Designing a minibinder against a Bacteroidales thioesterase

The target is a thioesterase from Bacteroidales.

Target sequence: MKKIKNPWLHEPGYNCICCGPENPVGLHLEFWEDGEDVLTKWTPTQNYQGWIDTLHGGIQSMLLDEVAGWVVTRKLQTTGVTSSMEVKYLKPVSTRDKELVIRARLTRQMRNVAFIEGEIYNSNGEVCTKATLVYFCASKQKAEEMGFRGCELEEGAK

Starting binder: QRNFAERGLTREELQRFFAAFPAQREFVLRLASSPDGDEPWTDDEIVELAREVARFLGWAERLEQ

Computed backbone of the complex, before any changes:
């Protein structure tokens, strides 16, 4: 498993709620590549509850959307936008959970359309939430115009 | 041997689906827009995209309603 370098650091205006390191209300997520999967880890707090001690479904959707976007960035070397996301909430996720793992992978690509599946695992390794996402990928030229310079792995990362 | 949801929609089923659900048709057509400099999607490619989207998002279940 190797850590993915954030290609947007120091890009003017970059302040993502999920991965922006300087966002004062952000989750400050970092990402790893594990074979076909891209993943992140996150420990929720009570600030993110929807119902008592239960992680808000919207936050779960945001986590899945973000990891899926990093699949496009890392595996397809471009940027994009989510065109459609369907989320199935299979088990409640506790805001007291010690560490969530969010995983996603590319299942198919048809030109600039990417099909991505993702899951949230609780600290017991149970699948709590699943998503299917359809992404509209930017052309390589458009991504470069937006400041994208490639998405690399950290050398010697674990 | 695969059931309806696993095999996706046939071309004819897809046409009936899009007649009943025009918003989903428009969604697929927007996905089939080519980025600058790319060749336009052919009709056959758009059909294959529509079939994959319908399979991936489970649209076959809506026909049974």
């Amino acid at each position: 498993m190797k850590k993915i370098k954030n290609p947007w650091l120091h890009e003017p205006g970059y302040n993502c709620i999920c991965c922006g390191p300087e966002n004062p209300v952000g989750l400050h997520l970092e990402f790893w590549e594990d074979g076909e999967d891209v993943l992140t880890k996150w420990t929720p707090t009570q600030n993110y509850q929807g119902w008592i001690d239960t992680l808000h479904g919207g936050i779960q959707s945001m986590l899945l959307d973000e990891v899926a976007g990093w699949v496009v960035t890392r595996k397809l070397q471009t940027t994009g936008v989510t065109s459609s996301m369907e989320v199935k909430y299979l088990k409640p996720v506790s805001t007291r959970d010690k560490e969530l793992v969010i995983r996603a992978r590319l299942t198919r690509q048809m030109r600039n359309v990417a099909f991505i599946e993702g899951e949230i695992y609780n600290s017991n390794g149970e699948v709590c939430t699943k998503a299917t996402l359809v992404y509209f990928c930017a052309s390589k030229q458009k991504a470069e115009e937006m400041g994208f310079r490639g998405c690399e792995l950290e050398e010697g990362a674990k | 041997q695969r059931n309806f949801a696993e095999r996706g929609l046939t071309r004819e089923e897809l046409q009936r689906f899009f007649a009943a659900f025009p918003a989903q048709r428009e969604f697929v057509l927007r996905l089939a827009s080519s980025p600058d400099g790319d060749e336009p999607w052919t009709d056959d490619e758009i059909v294959e995209l529509a079939r994959e989207v319908a399979r991936f998002l489970g649209w076959a279940e809506r026909l049974e309603q």

All structures and binding effects here are predictions, not measurements.

Round 1. Does swapping the binder's Glu48 to Asn hurt its binding?

Result: No, predicted binding is essentially unchanged. Either side chain on helix 3 only grazes target Met110, so little seems to be at stake. The starting design remains the running best, and only swaps that improve on it are kept.

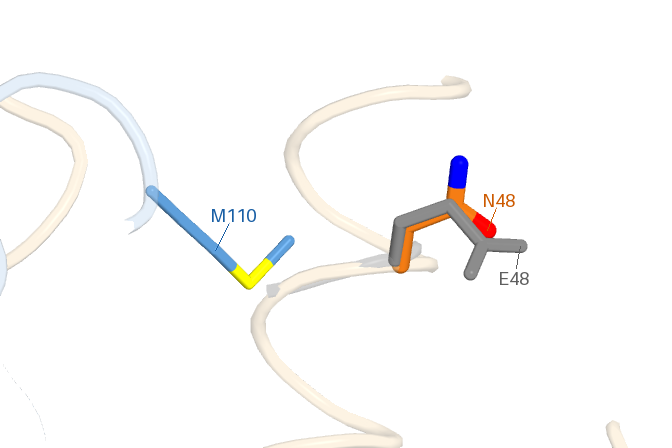
Glu48 to Asn near target Met110, with the old side chain gray, the new one orange and the target blue. These views use one predicted model apiece and draw its polar contacts as dashes; the discussion ignores those that don't recur across predictions.

Round 2. Is the Glu52 to Asp variant a stronger binder?

Result: No, it is predicted to be weaker. This helix 3 residue keeps its salt bridge to target Arg108 and its contact with Phe115 but loses Met110. The shorter side chain probably covers that nonpolar patch less well.

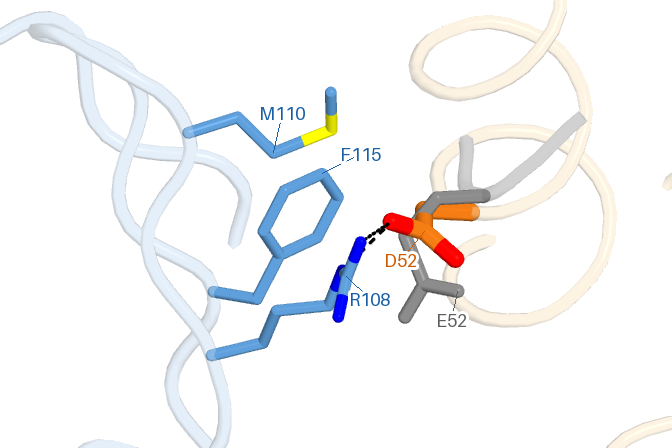
Glu52 to Asp, with target Arg108, Met110 and Phe115.

Round 3. True or false: with Pro35 to Glu, the binder no longer binds as well as the running best.

Result: False; it is modelled to bind about as well. This loop residue trades target Asn112 for Ser139, apparently an even exchange.

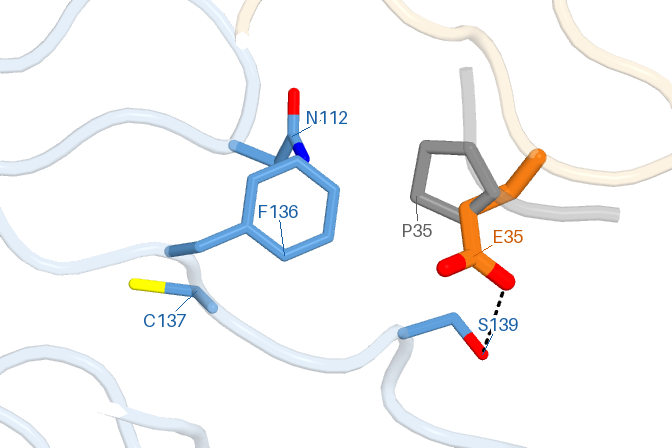
Pro35 to Glu, with target Asn112 and Ser139.

Round 4. Do Leu31 to Ile, Glu39 to Gln and Leu49 to Ala together hurt binding?

Result: Yes, predicted binding falls sharply. Position 31 on helix 2 loses target Val134, and position 49 on helix 3 loses target Val113. Loop residue 39 keeps its backbone hydrogen bond to target Arg111. Thinner hydrophobic packing is the likely cause, though no single swap can be blamed.

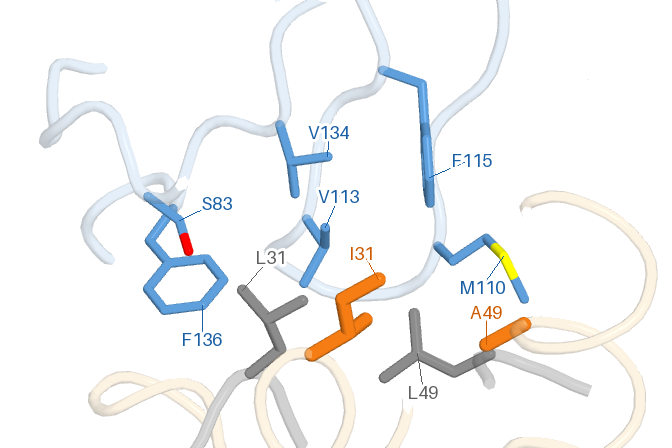
Leu31 to Ile and Leu49 to Ala, with target Met110, Val113 and Val134.

Round 5. Is the Leu31 to Met variant a stronger binder?

Result: No, it is expected to bind about as well. Met leaves target Val113 and Val134 for Ser83 and Phe136, while binder Phe27 picks up Val134. The new contacts may offset the lost ones.

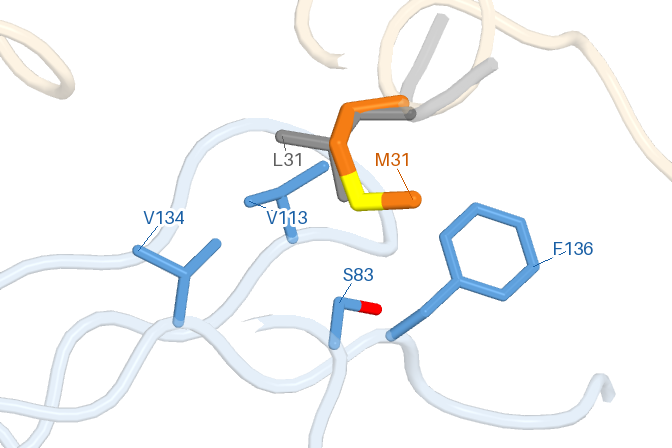
Leu31 to Met, with target Ser83, Val113, Val134 and Phe136.

Round 6. True or false: with Pro40 to Met, the binder no longer binds as well as the running best.

Result: False; computed binding holds steady. This loop position hydrogen-bonds to target Arg111 through its backbone, which works with either side chain.

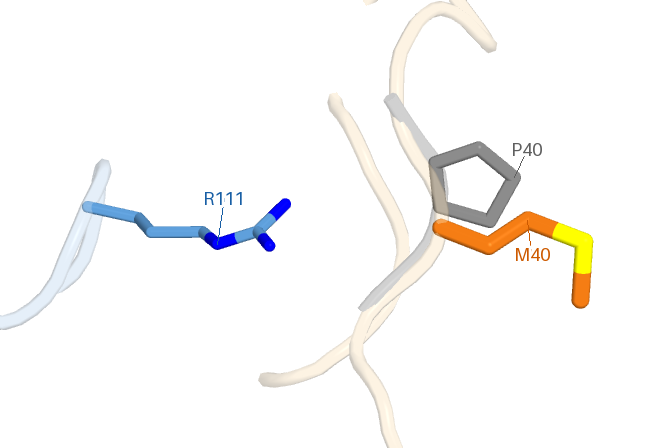
Pro40 to Met, with target Arg111.

Round 7. Do Glu45 to Arg, Glu48 to Val and Phe56 to Gln, all on helix 3, hurt binding?

Result: No, predicted binding is essentially unchanged. Arg45 replaces a salt bridge to target Arg111 with a like-charge encounter, while Val48 settles against target Met110. Phe56 lay across the target strands around Phe115 and Thr132; Gln keeps much of that contact and adds hydrogen bonds to the backbone of target Ile116 and Leu133. Gains and losses may cancel.

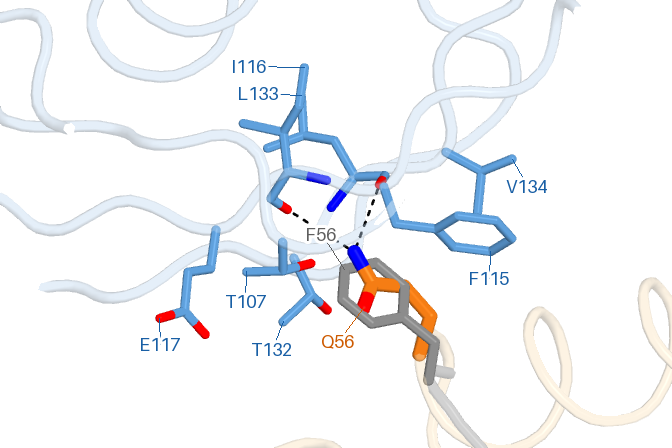
Phe56 to Gln, with target Phe115, Ile116, Thr132 and Leu133.

Round 8. Is the Trp41 to Asp variant a stronger binder?

Result: No, it is predicted to be far weaker. From its loop, Trp41 rests against target Met110, Arg111 and Val113, a broad contact that a small, charged Asp is unlikely to replace. The variant cannot be placed reliably on the target, so its contacts are unknown.

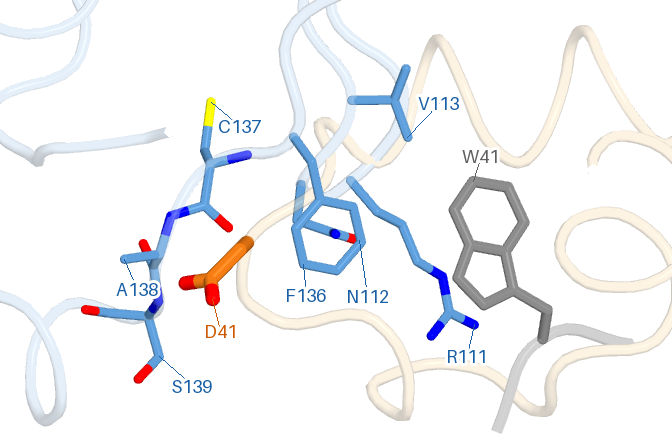
Trp41 to Asp, laid onto the earlier design's pose, with target Arg111, Asn112 and Val113.

Round 9. True or false: with Leu31 to Lys, the binder no longer binds as well as the running best.

Result: True, it is modelled to bind far less well. Lys gives up target Val113 and Val134 for Phe136. Met made a similar move harmlessly, which suggests that the trouble is a charge on this nonpolar patch, perhaps compounded by binder Phe27 not taking over Val134 this time.

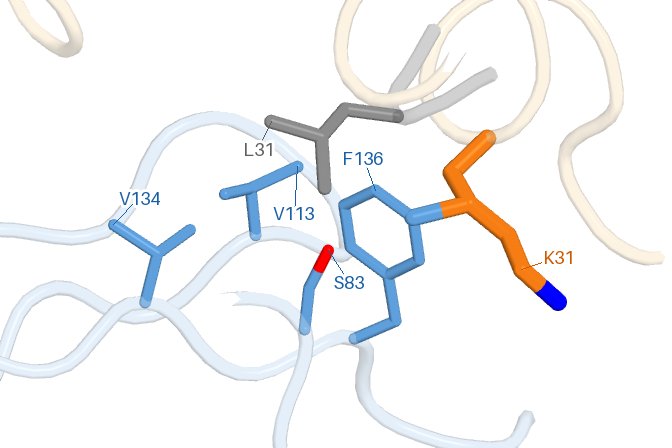
Leu31 to Lys, with target Val113, Val134 and Phe136.

Round 10. Do Phe27 to Leu, Pro35 to Ser and Glu45 to Gln hurt binding?

Result: No, computed binding stays about level. Position 27 on helix 2 loosens its contact with target Ser83 and Ser84, as does position 35 with target Asn112. Gln45 holds target Arg111 by a hydrogen bond in place of the salt bridge. These contacts appear forgiving.

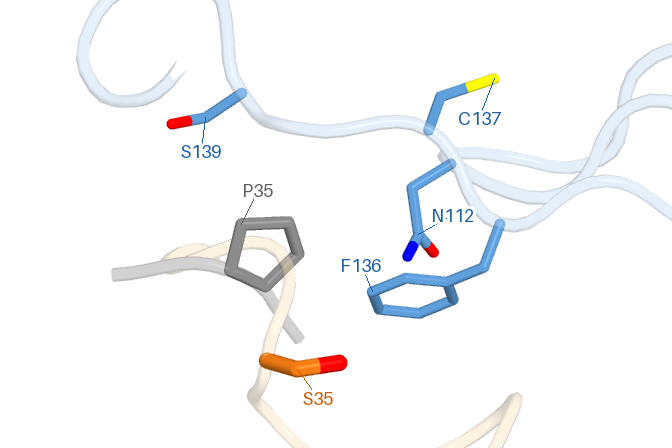
Pro35 to Ser, with target Asn112 and Phe136.

Round 11. Is the variant with Leu49 to Tyr, Phe56 to Leu and Leu57 to Arg a stronger binder?

Result: No, it is predicted to be much weaker. On helix 3, Tyr49 leaves target Met110 and reaches Phe115 and Val134, while Leu56 loses target Ile116, Leu133 and Val134. Arg57 exchanges target Val134 for a salt bridge to Glu86 and hydrogen bonds to Ser84 and Thr132. The whole binder shifts, so the new polar bonds may come at the cost of overall fit.

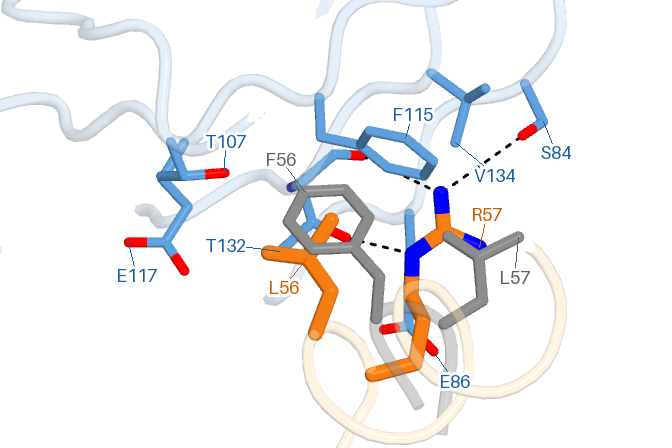
Phe56 to Leu and Leu57 to Arg, with target Ser84, Glu86, Phe115 and Thr132.

Round 12. True or false: with Trp41 to Tyr, Glu48 to Arg and Phe56 to Tyr, the binder no longer binds as well as the running best.

Result: True, predicted binding drops steeply. Tyr41 keeps target Arg111 but loses Met110 and Val113, and Arg48, like Glu, only skims Met110. Tyr56 gains hydrogen bonds to target Thr107 and Thr132 but covers less of the strands. Lost packing at 41, 56 or both is a plausible cause.

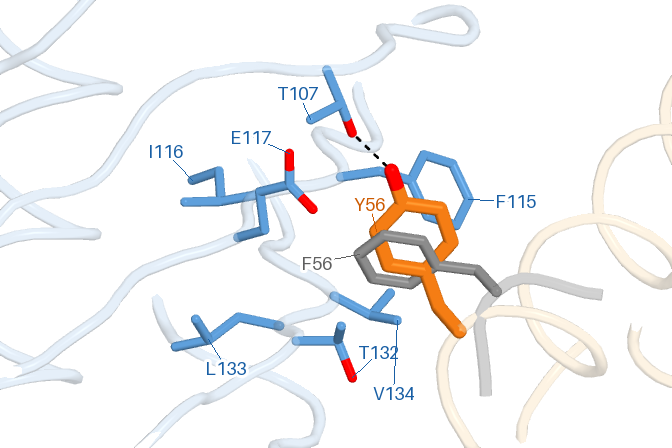
Phe56 to Tyr, with target Thr107, Phe115 and Thr132.

Round 13. Do Glu39 to Gly, Leu49 to Ala and Leu57 to Phe hurt binding?

Result: Yes, they hurt modelled binding badly. Gly39 keeps the backbone bond to target Arg111, and Phe57 adds target Glu86 and Thr132 to its Val134 contact, but Ala49 again loses target Val113. Round 4 shared that swap, making it a suspect, although it has not been isolated.

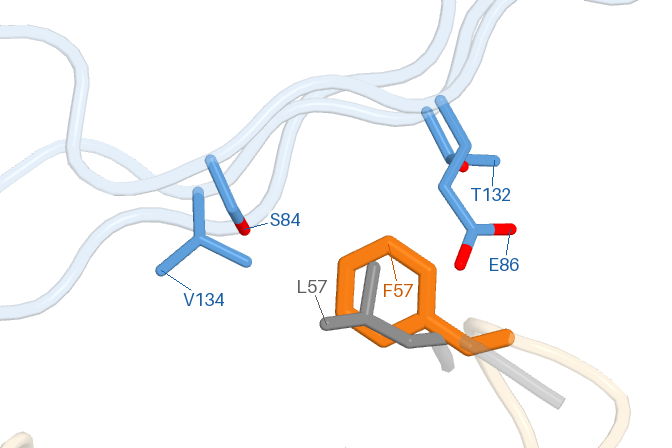
Leu57 to Phe, with target Glu86, Thr132 and Val134.

Round 14. Is the Phe56 to His variant a stronger binder?

Result: Yes, it is predicted to be stronger, and it becomes the running best. His loses target Glu117 and Val134 but stays against Phe115, hydrogen-bonds to the backbone of Ile116 and Leu133, and bonds to Thr132 through its own backbone. A flat ring with polar nitrogens probably suits a spot offering both nonpolar surface and free backbone groups. Binder Glu48 and Glu61 also gain salt bridges to target Arg108 and Lys88, respectively.

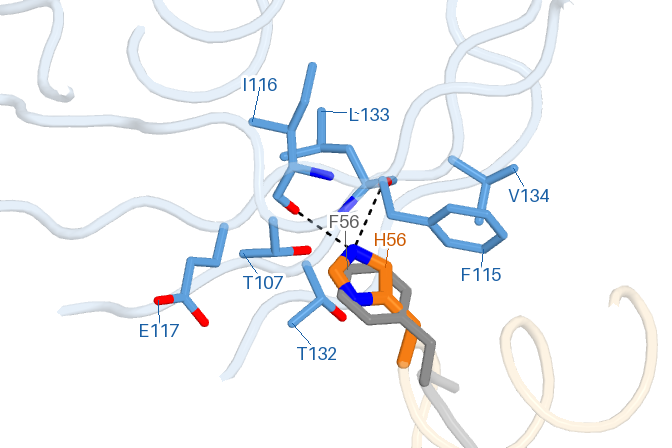
Phe56 to His, with target Phe115, Ile116, Thr132 and Leu133.

Round 15. True or false: with Glu61 to Arg added to the His56 design, the binder no longer binds as well as the running best.

Result: False; it is expected to bind about as well. This helix 4 residue switches its salt bridge from target Lys88 to Glu86 while staying near the positive Lys88, seemingly for no net gain. Glu61 stays.

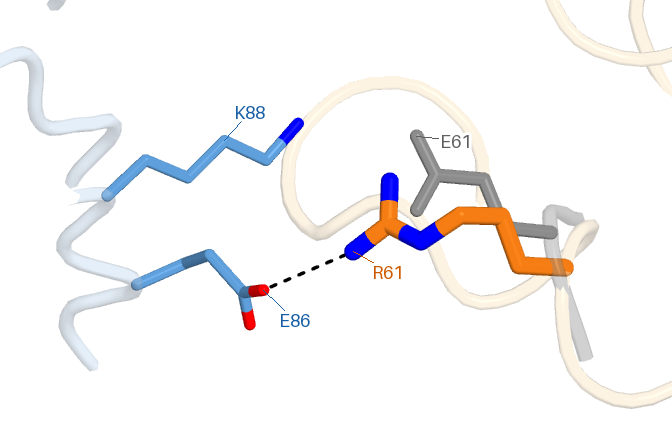
Glu61 to Arg, with target Glu86 and Lys88.

Round 16. Do Asn3 to Pro, Gly8 to Asn and Arg51 to Ser hurt the His56 design's binding?

Result: No, they help predicted binding, and all three are kept. Positions 3 and 8 lie in loops and 51 on helix 3, and none makes lasting contact with the target before or after. Binder Glu61 even loses its bridge to target Lys88, so the contacts do not explain the gain.

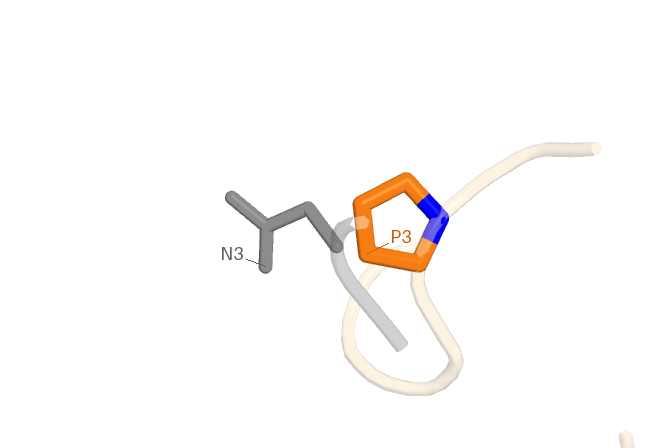
Asn3 to Pro, with the old binder laid onto the new pose and no target residue near enough to draw.

The best design overall carries Asn3 to Pro, Gly8 to Asn, Arg51 to Ser and Phe56 to His. It is predicted to bind far better than the start, and its interface is modelled with confidence.

Final binder: QRPFAERNLTREELQRFFAAFPAQREFVLRLASSPDGDEPWTDDEIVELASEVARHLGWAERLEQ

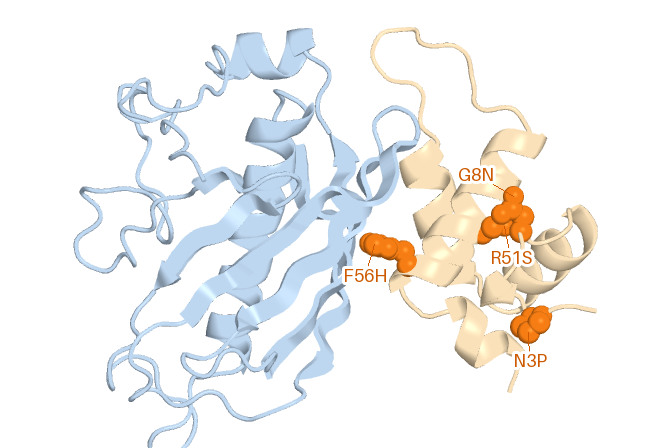
The final complex, with the target pale blue, the binder pale orange and the changed side chains as orange spheres.

For this target, the predictions favor substantial hydrophobic side chains over its Met110, Val113, Phe115 and Val134, supplied by binder Leu31, Trp41, Leu49, Val53 and Leu57, with Met also tolerated at 31. At binder position 56 they favor His, which combines packing with hydrogen bonds to the target's backbone. Binder Glu48 and Glu52 pair with target Arg108, with Glu preferred to Asp at 52, while the Glu45 bridge to target Arg111 seems replaceable. Binder loop positions 35 and 40 leave room for variation.

The predictions disfavor Lys at binder position 31 and Asp at 41. Less certainly, because these swaps came in groups, they also argue against Ala at 49, Tyr at 41, and bulkier residues at 49 and 57.